# A nanobody against bacterial methionine--tRNA ligase

Target, from bacterial methionine--tRNA ligase: MTHNSEPLAATPQPQPDTTETPLITFDDFQNIQLKVAQIIHAEKIPDTDKLLKLTIQLGNEQRTLVAGIALSYLPENLINRYIIIVANLKPAKLRGVTSQGMLLAAKDENGLSLLTIDRPVTSGSSIG

Starting nanobody: EVQLVESGGGLVQAGGSLRLSCVASGITIEDRTMAWYRQPPGNERDWVATINSQNTFYADSVKGRFTVSRDNAKNTLYLQMNSLEPEDTATYYCWDAQTKIWGQGTLVTVSS

Predicted structure:
Amino acid sequence: MTHNSEPLAATPQPQPDTTETPLITFDDFQNIQLKVAQIIHAEKIPDTDKLLKLTIQLGNEQRTLVAGIALSYLPENLINRYIIIVANLKPAKLRGVTSQGMLLAAKDENGLSLLTIDRPVTSGSSIG
Amino acid sequence: EVQLVESGGGLVQAGGSLRLSCVASGITIEDRTMAWYRQPPGNERDWVATINSQNTFYADSVKGRFTVSRDNAKNTLYLQMNSLEPEDTATYYCWDAQTKIWGQGTLVTVSS
Repeated sequence: MTHNSEPLAATPQPQPDTTETPLITFDDFQNIQLKVAQIIHAEKIPDTDKLLKLTIQLGNEQRTLVAGIALSYLPENLINRYIIIVANLKPAKLRGVTSQGMLLAAKDENGLSLLTIDRPVTSGSSIG
Repeated sequence: EVQLVESGGGLVQAGGSLRLSCVASGITIEDRTMAWYRQPPGNERDWVATINSQNTFYADSVKGRFTVSRDNAKNTLYLQMNSLEPEDTATYYCWDAQTKIWGQGTLVTVSS
């Protein structure tokens, strides 16, 4: 799971804290297509500790994602769950599996937690 | 009590067809997410196909050859298997996503 930020400058005062994350523009954010998807099938990728191959429904299409969530989630407990994905990420090949997007998860010292919908919405719904 | 009972397995020559049935009791299958899995001899259980309220989904190895469907009046899930290959030899299981209940399985043997 990887994320980026871009700054927007507006003040004459020097930034007093050089450890701050750069800001992004609204246009930068708008380039990321976030969508609701539903997990249809999940399985562990052989010879890896962390990777799952997920088959998802995104609106009317089926996609495959690779996600590093196996230490926090058993495949059998993922079926039917709704997740949030970056739908317009360039495909990547990971351990022989082509990943067609990226799911979002929060993390802290205790592990990963998948981002999901609070109330029912249709697979493929936009996120803003 | 939820029960899923598969039937329709048997011996078939390569290139042939079979239709598997999974009769459900204790649940109404309409609009539920349900799936077919298979376990080849000596191997782990593999996903085959899923049906939900709107669509069907398939493993790459069976796309174009297998079709999952249901008959709500008979409370029965089907797997139509065409162009069978020896690699399709397995015990086929019906599964309900909400209850996580498995059927007992039906054996399909595809001879060359």

The site on the target comprises strand residues Gln38, Ile40, His41, Lys53, Thr55, Gln57, Gln62 and Asn80, and loop residues Gly59, Asn60 and Ile79. Numbering is sequential along each chain rather than by an antibody scheme. All structures and outcomes here are computed predictions, untested by experiment.

Every replacement is in the nanobody. Each mutant is made from and compared with the template, the best design up to that point.

## CDR2 near the target's glutamines

Q: What is the expected binding outcome of p.Tyr58His relative to the template?

A: Binding is likely impaired. Tyr58 in CDR2 makes a backbone hydrogen bond to target Gln62, whereas the mutant cannot be placed confidently on the target. Histidine offers the same backbone, so its smaller, more polar ring may support the region less well.

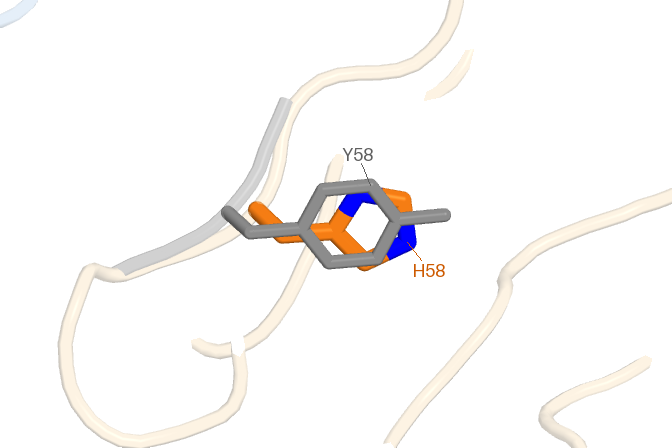
Close-up of p.Tyr58His, with the old side chain gray and the new one orange; target residues, blue in these views, are too distant to be drawn here. Each close-up shows one of several predicted models, with close polar atoms joined by dashes; a bond that most other predictions lack is treated as absent in the text.

Q: Is p.Tyr58Phe worth synthesizing for tighter binding?

A: Probably not; predicted binding looks about unchanged. The backbone bond to target Gln62 fades to a faint contact. Elsewhere, binder Asn52 gains a hydrogen bond to target Gln38, while binder Tyr37 loses one to target His41. These shifts may offset each other, and the tyrosine hydroxyl seems dispensable.

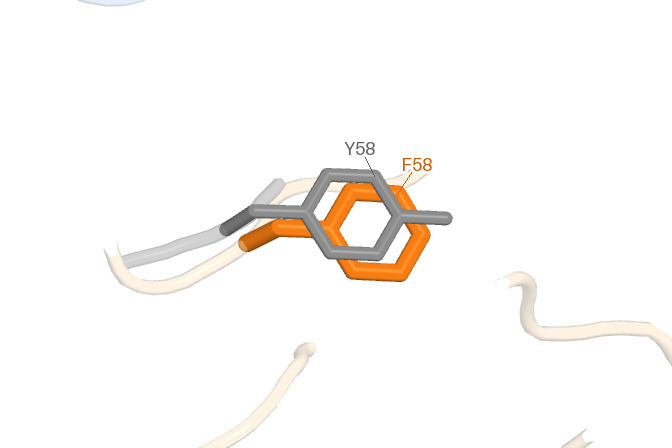
Close-up of p.Tyr58Phe, with no target residue near enough to draw.

Q: Does p.Asn52Tyr make the binder less sticky toward the target?

A: Yes, it is predicted to be less sticky. Asn52 in CDR2 hydrogen-bonds to target Gln57, and the mutant has no reliable pose. Two amides can pair as donor and acceptor, a fit that a bulky ring probably cannot reproduce.

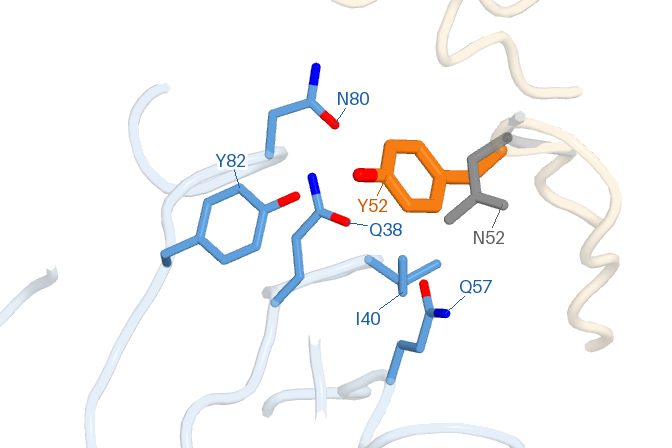
The p.Asn52Tyr mutant laid onto the template's pose, near target Gln38, Ile40, Gln57, Asn80 and Tyr82.

Q: If p.Asn52Ser and p.Lys100Thr were the only differences from the template, would binding remain the same?

A: No, it is expected to decrease. Serine may be too short for Asn52's bond to target Gln57, while Lys100 in CDR3 only grazes target Glu76 and Asn77. The mutant's placement is uncertain, and the two effects cannot be separated.

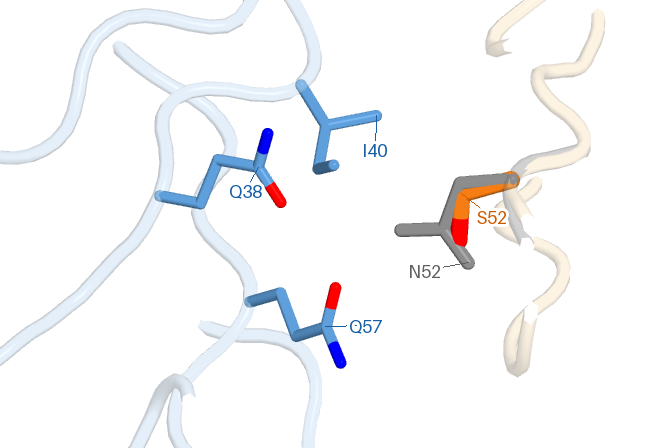
The p.Asn52Ser replacement laid onto the template's pose, near target Gln38, Ile40 and Gln57.

## The surface around target Ile40 and Asn80

Q: Do p.Thr33Ser and p.Phe57Met leave the target bound more firmly?

A: No, less firmly, the model predicts. Thr33 in CDR1 touches and hydrogen-bonds to target Asn80, and Phe57 in CDR2 lies against target Ile40, Gln57 and Gln62. The mutant gives no dependable pose. Losing either threonine's methyl group or the flat ring could be responsible.

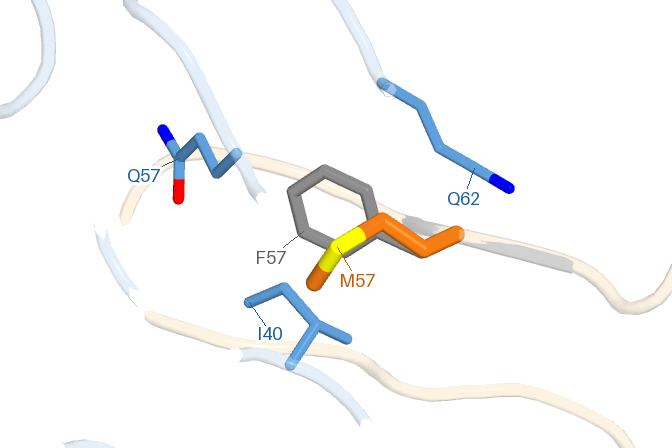
The p.Phe57Met replacement laid onto the template's pose, near target Ile40, Gln57 and Gln62.

Q: What binding outcome is expected for p.Thr50Ile?

A: Binding is likely weaker than the template's. Thr50 in CDR2 rests against target Ile40, but with isoleucine the model settles on no clear arrangement. Although the partner is hydrophobic, there may be no room for a larger side chain, or the hydroxyl may matter.

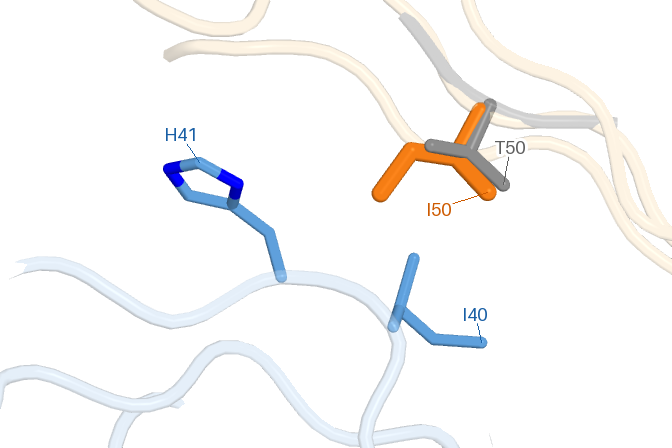
The p.Thr50Ile mutant laid onto the template's pose, near target Ile40 and His41.

Q: Is p.Phe57Trp worth making if the goal is tighter binding?

A: No, it is predicted to bind worse. The phenyl ring fits against target Ile40, Gln57 and Gln62, while the tryptophan mutant cannot be positioned with confidence. Aromatic character alone seems insufficient, so ring size and shape probably count.

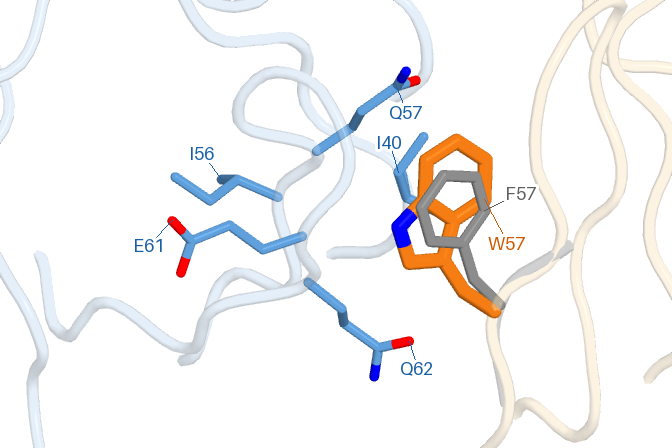
The p.Phe57Trp mutant laid onto the template's pose, near target Ile40, Ile56, Gln57, Glu61 and Gln62.

Q: With p.Thr33Val and p.Phe57Met, does the binder become less sticky?

A: Yes, the prediction is a less sticky binder, with no reliable pose. Valine keeps threonine's shape but cannot make a side-chain hydrogen bond to target Asn80, and flexible methionine replaces the ring beside target Ile40. Both mutants carrying Met57 fare worse, which casts suspicion on it without isolating it.

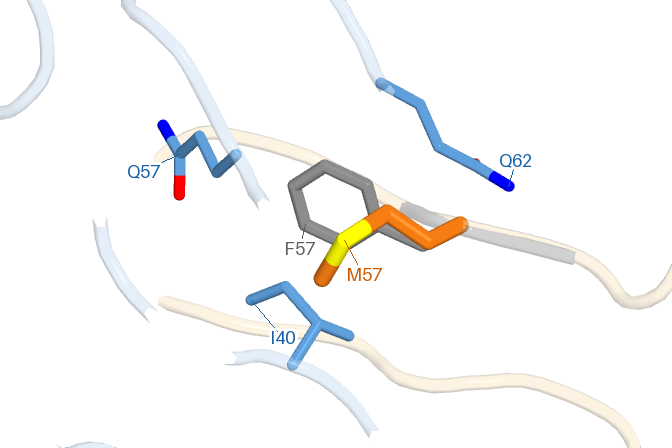
The p.Phe57Met replacement of this mutant laid onto the template's pose, near target Ile40, Gln57 and Gln62.

Q: If p.Ala97Leu were the only difference, would binding stay the same?

A: No, it is expected to increase, and this mutant becomes the template. Position 97 in CDR3 touches target Asn80 before and after, and leucine plausibly fills that space better. The wider interface shifts too: binder Asp60 gains a salt bridge with target Lys53, binder Thr33 loses its hydrogen bond and packing with target Asn80, and binder Tyr37 loses its bond to target His41.

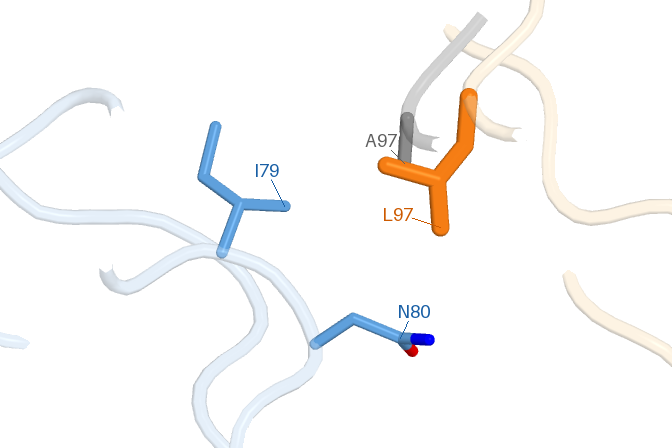
Close-up of p.Ala97Leu with target Ile79 and Asn80.

## CDR2 along target Gln57 to Gln62

Q: Do p.Asn52Leu and p.Tyr58Gln hold the target more firmly than the template does?

A: No, far less firmly by prediction. The original residues hydrogen-bond to target Gln57 and, through the backbone, Gln62; the mutant has no trustworthy placement. Leucine lacks the amide and glutamine lacks the ring, but their shares of the loss are unknown.

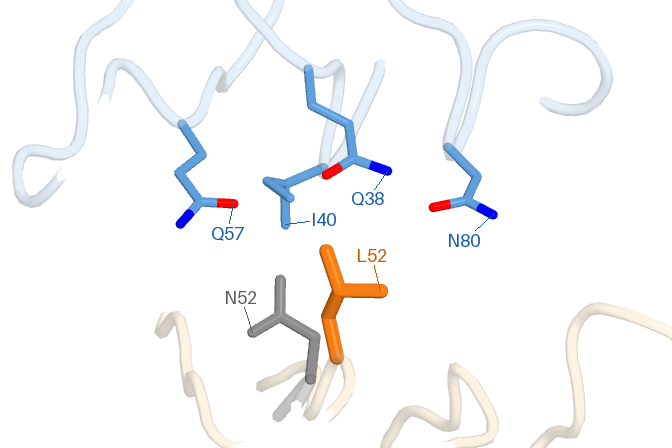
Close-up of p.Asn52Leu with target Gln38, Ile40, Gln57 and Asn80.

Q: What is the expected outcome of p.Tyr58Phe on the template carrying Leu97?

A: Binding is likely improved, and Phe58 joins Leu97 in the template. This time the backbone bond to target Gln62 survives, though an unchanged contact does not explain a gain. The same replacement was neutral earlier, so its value appears to depend on the background.

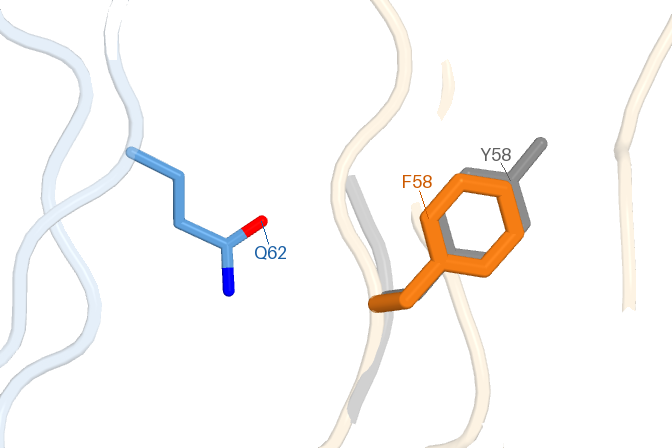
Close-up of p.Tyr58Phe with target Gln62.

Q: Is p.Gln54Thr worth synthesizing for a tighter grip?

A: No, predicted binding is worse. Both glutamine and threonine at this CDR2 position hydrogen-bond to target Gln57, so the contacts leave the decline unexplained. The shorter, branched residue may suit the loop less well.

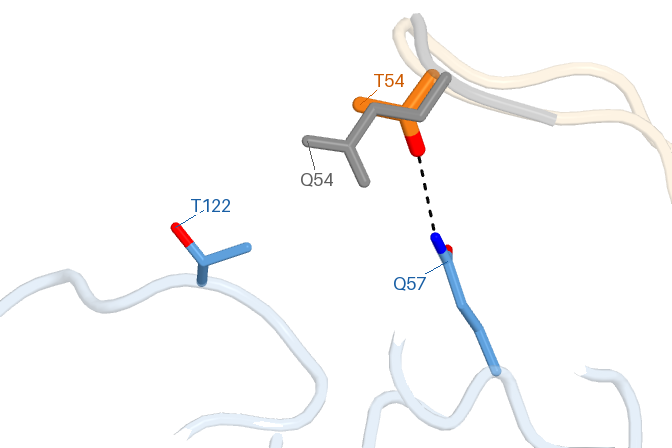
Close-up of p.Gln54Thr with target Gln57 and Thr122.

Q: Does p.Asn55Asp make the binder less sticky?

A: Yes, it is predicted to be much less sticky. Asn55 in CDR2 only brushes target Asn60, yet the mutant cannot be docked convincingly. Aspartate is nearly the same size, which suggests that negative charge is unwelcome beside this target loop.

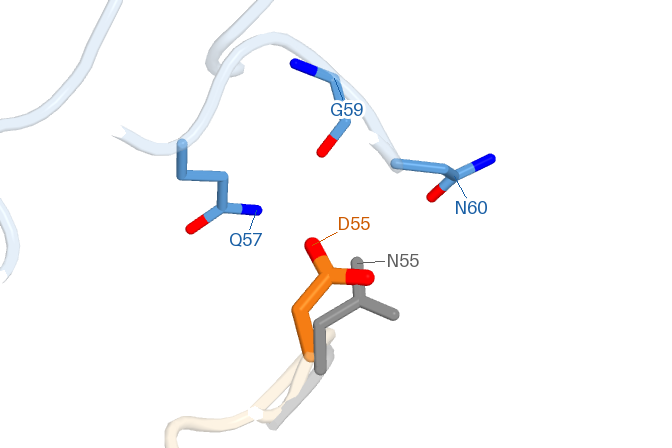
The p.Asn55Asp mutant laid onto the template's pose, near target Gln57, Gly59 and Asn60.

Q: With p.Phe58Glu as the only difference, would binding remain the same?

A: No, it is expected to fall sharply. The template's backbone bond to target Gln62 gives way to an uncertain pose. A flexible, charged side chain probably cannot supply the support that the ring provides.

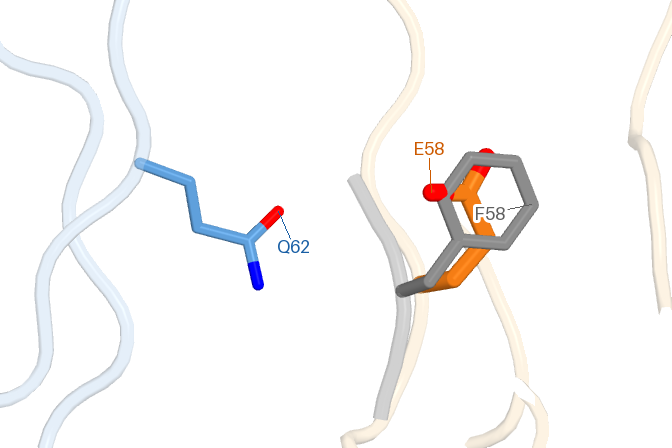
Close-up of p.Phe58Glu with target Gln62.

Q: Does p.Phe58Thr leave the target bound more firmly?

A: No, modelled binding is far less firm. The backbone bond to target Gln62 persists, so that bond alone is not enough. Taken together, the replacements here suggest that a six-membered aromatic ring helps, perhaps by steadying the binder's own structure.

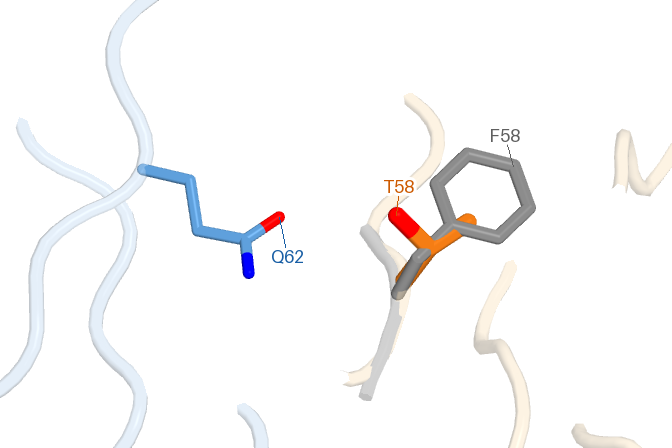
Close-up of p.Phe58Thr with target Gln62.

## The CDRs around the target's loops

Q: What is the expected binding outcome of p.Thr33Asn?

A: Binding is likely impaired. In this template, Thr33 has no lasting target contact, and asparagine adds a hydrogen bond to target Asn80. The contacts do not account for the loss, though the new bond may not repay the cost of taking an amide out of water.

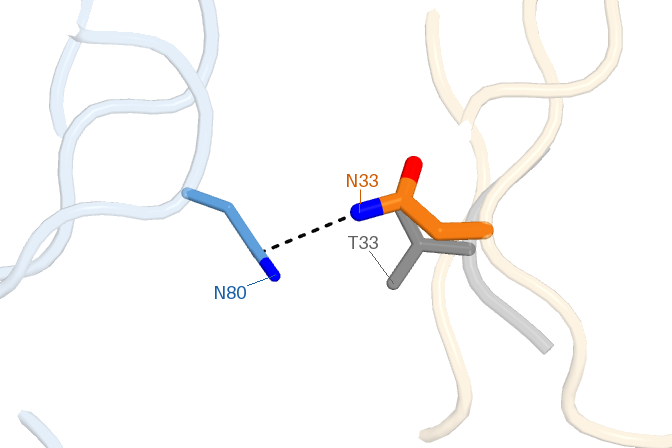
Close-up of p.Thr33Asn with target Asn80.

Q: Is p.Trp95Phe worth making for tighter binding?

A: No, it is expected to bind worse. Trp95 in CDR3 lightly touches target Ile79 in this template, and phenylalanine keeps no steady contact. The larger ring may be needed to reach that hydrophobic residue or to support CDR3.

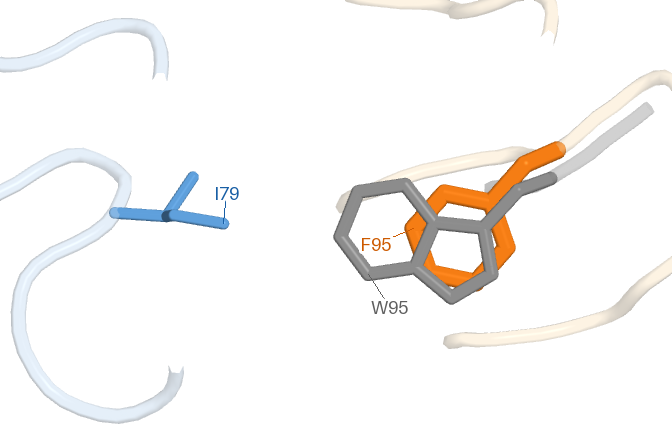
Close-up of p.Trp95Phe with target Ile79.

Q: With p.Thr33Val and p.Asn55Tyr, does the binder become less sticky?

A: No, it is predicted to become stickier, and both replacements enter the template. Val33 grazes target Asn80, where threonine had no steady contact. Tyr55 turns a faint touch on target Asn60 into packing against target Gln57 and Asn60, while binder Gln54 loses its bond to target Gln57. A neutral ring can lie well against amides, but neither replacement is tested alone, so the credit belongs to the pair.

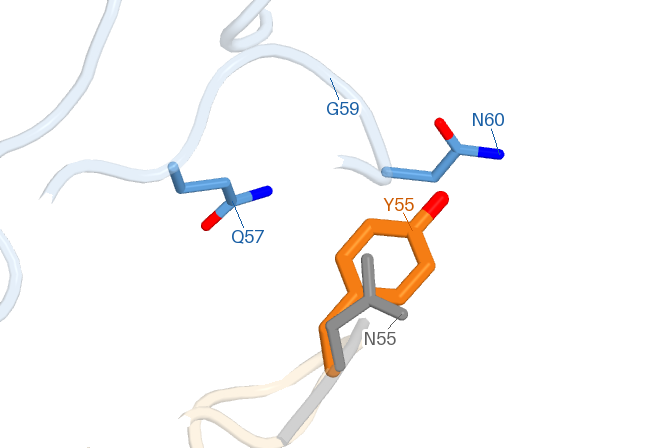
Close-up of p.Asn55Tyr with target Gln57, Gly59 and Asn60.

## The whole interface

The best design overall carries p.Thr33Val, p.Asn55Tyr, p.Tyr58Phe and p.Ala97Leu. It is predicted to bind far better than the starting nanobody, with moderate confidence in the modelled interface.

Final nanobody: EVQLVESGGGLVQAGGSLRLSCVASGITIEDRVMAWYRQPPGNERDWVATINSQYTFFADSVKGRFTVSRDNAKNTLYLQMNSLEPEDTATYYCWDLQTKIWGQGTLVTVSS

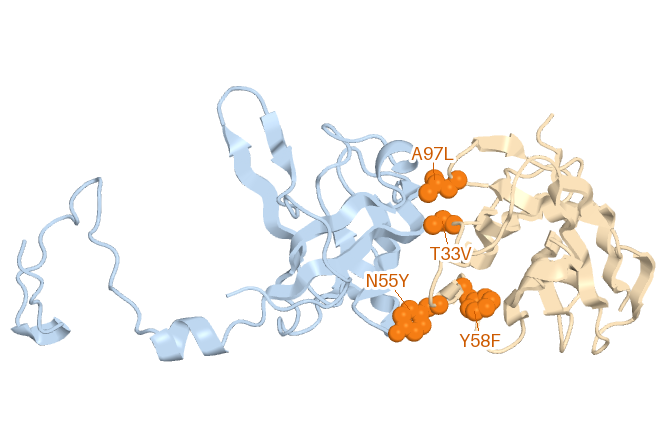
The whole final complex, with the target pale blue, the binder pale orange and side chains that differ from the start as orange spheres.

The predictions favor a binder whose CDR2 carries much of the interface. They prefer small Thr50 against target Ile40, the amide of Asn52 bonded to target Gln57, and the phenyl ring of Phe57 across target Ile40, Gln57 and Gln62. Position 58, which bonds to target Gln62 through its backbone, does best with phenylalanine. Tyr55 against target Gln57 and Asn60 is favored in combination with Val33.

In CDR3, the predictions favor large hydrophobic side chains, with Trp95 against target Ile79 and Leu97 against target Ile79 and Asn80. In the framework, Trp47 rests on target His41 and Thr55, and Asp60 pairs with target Lys53, although neither binder residue is varied.

The predictions argue against acidic residues at binder positions 55 and 58, histidine or threonine at 58, extra bulk at 50, 52 or 57, and a smaller ring at 95. They also caution against judging by hydrogen bonds alone, since Thr54 keeps one and Asn33 adds one, yet both are predicted to weaken binding.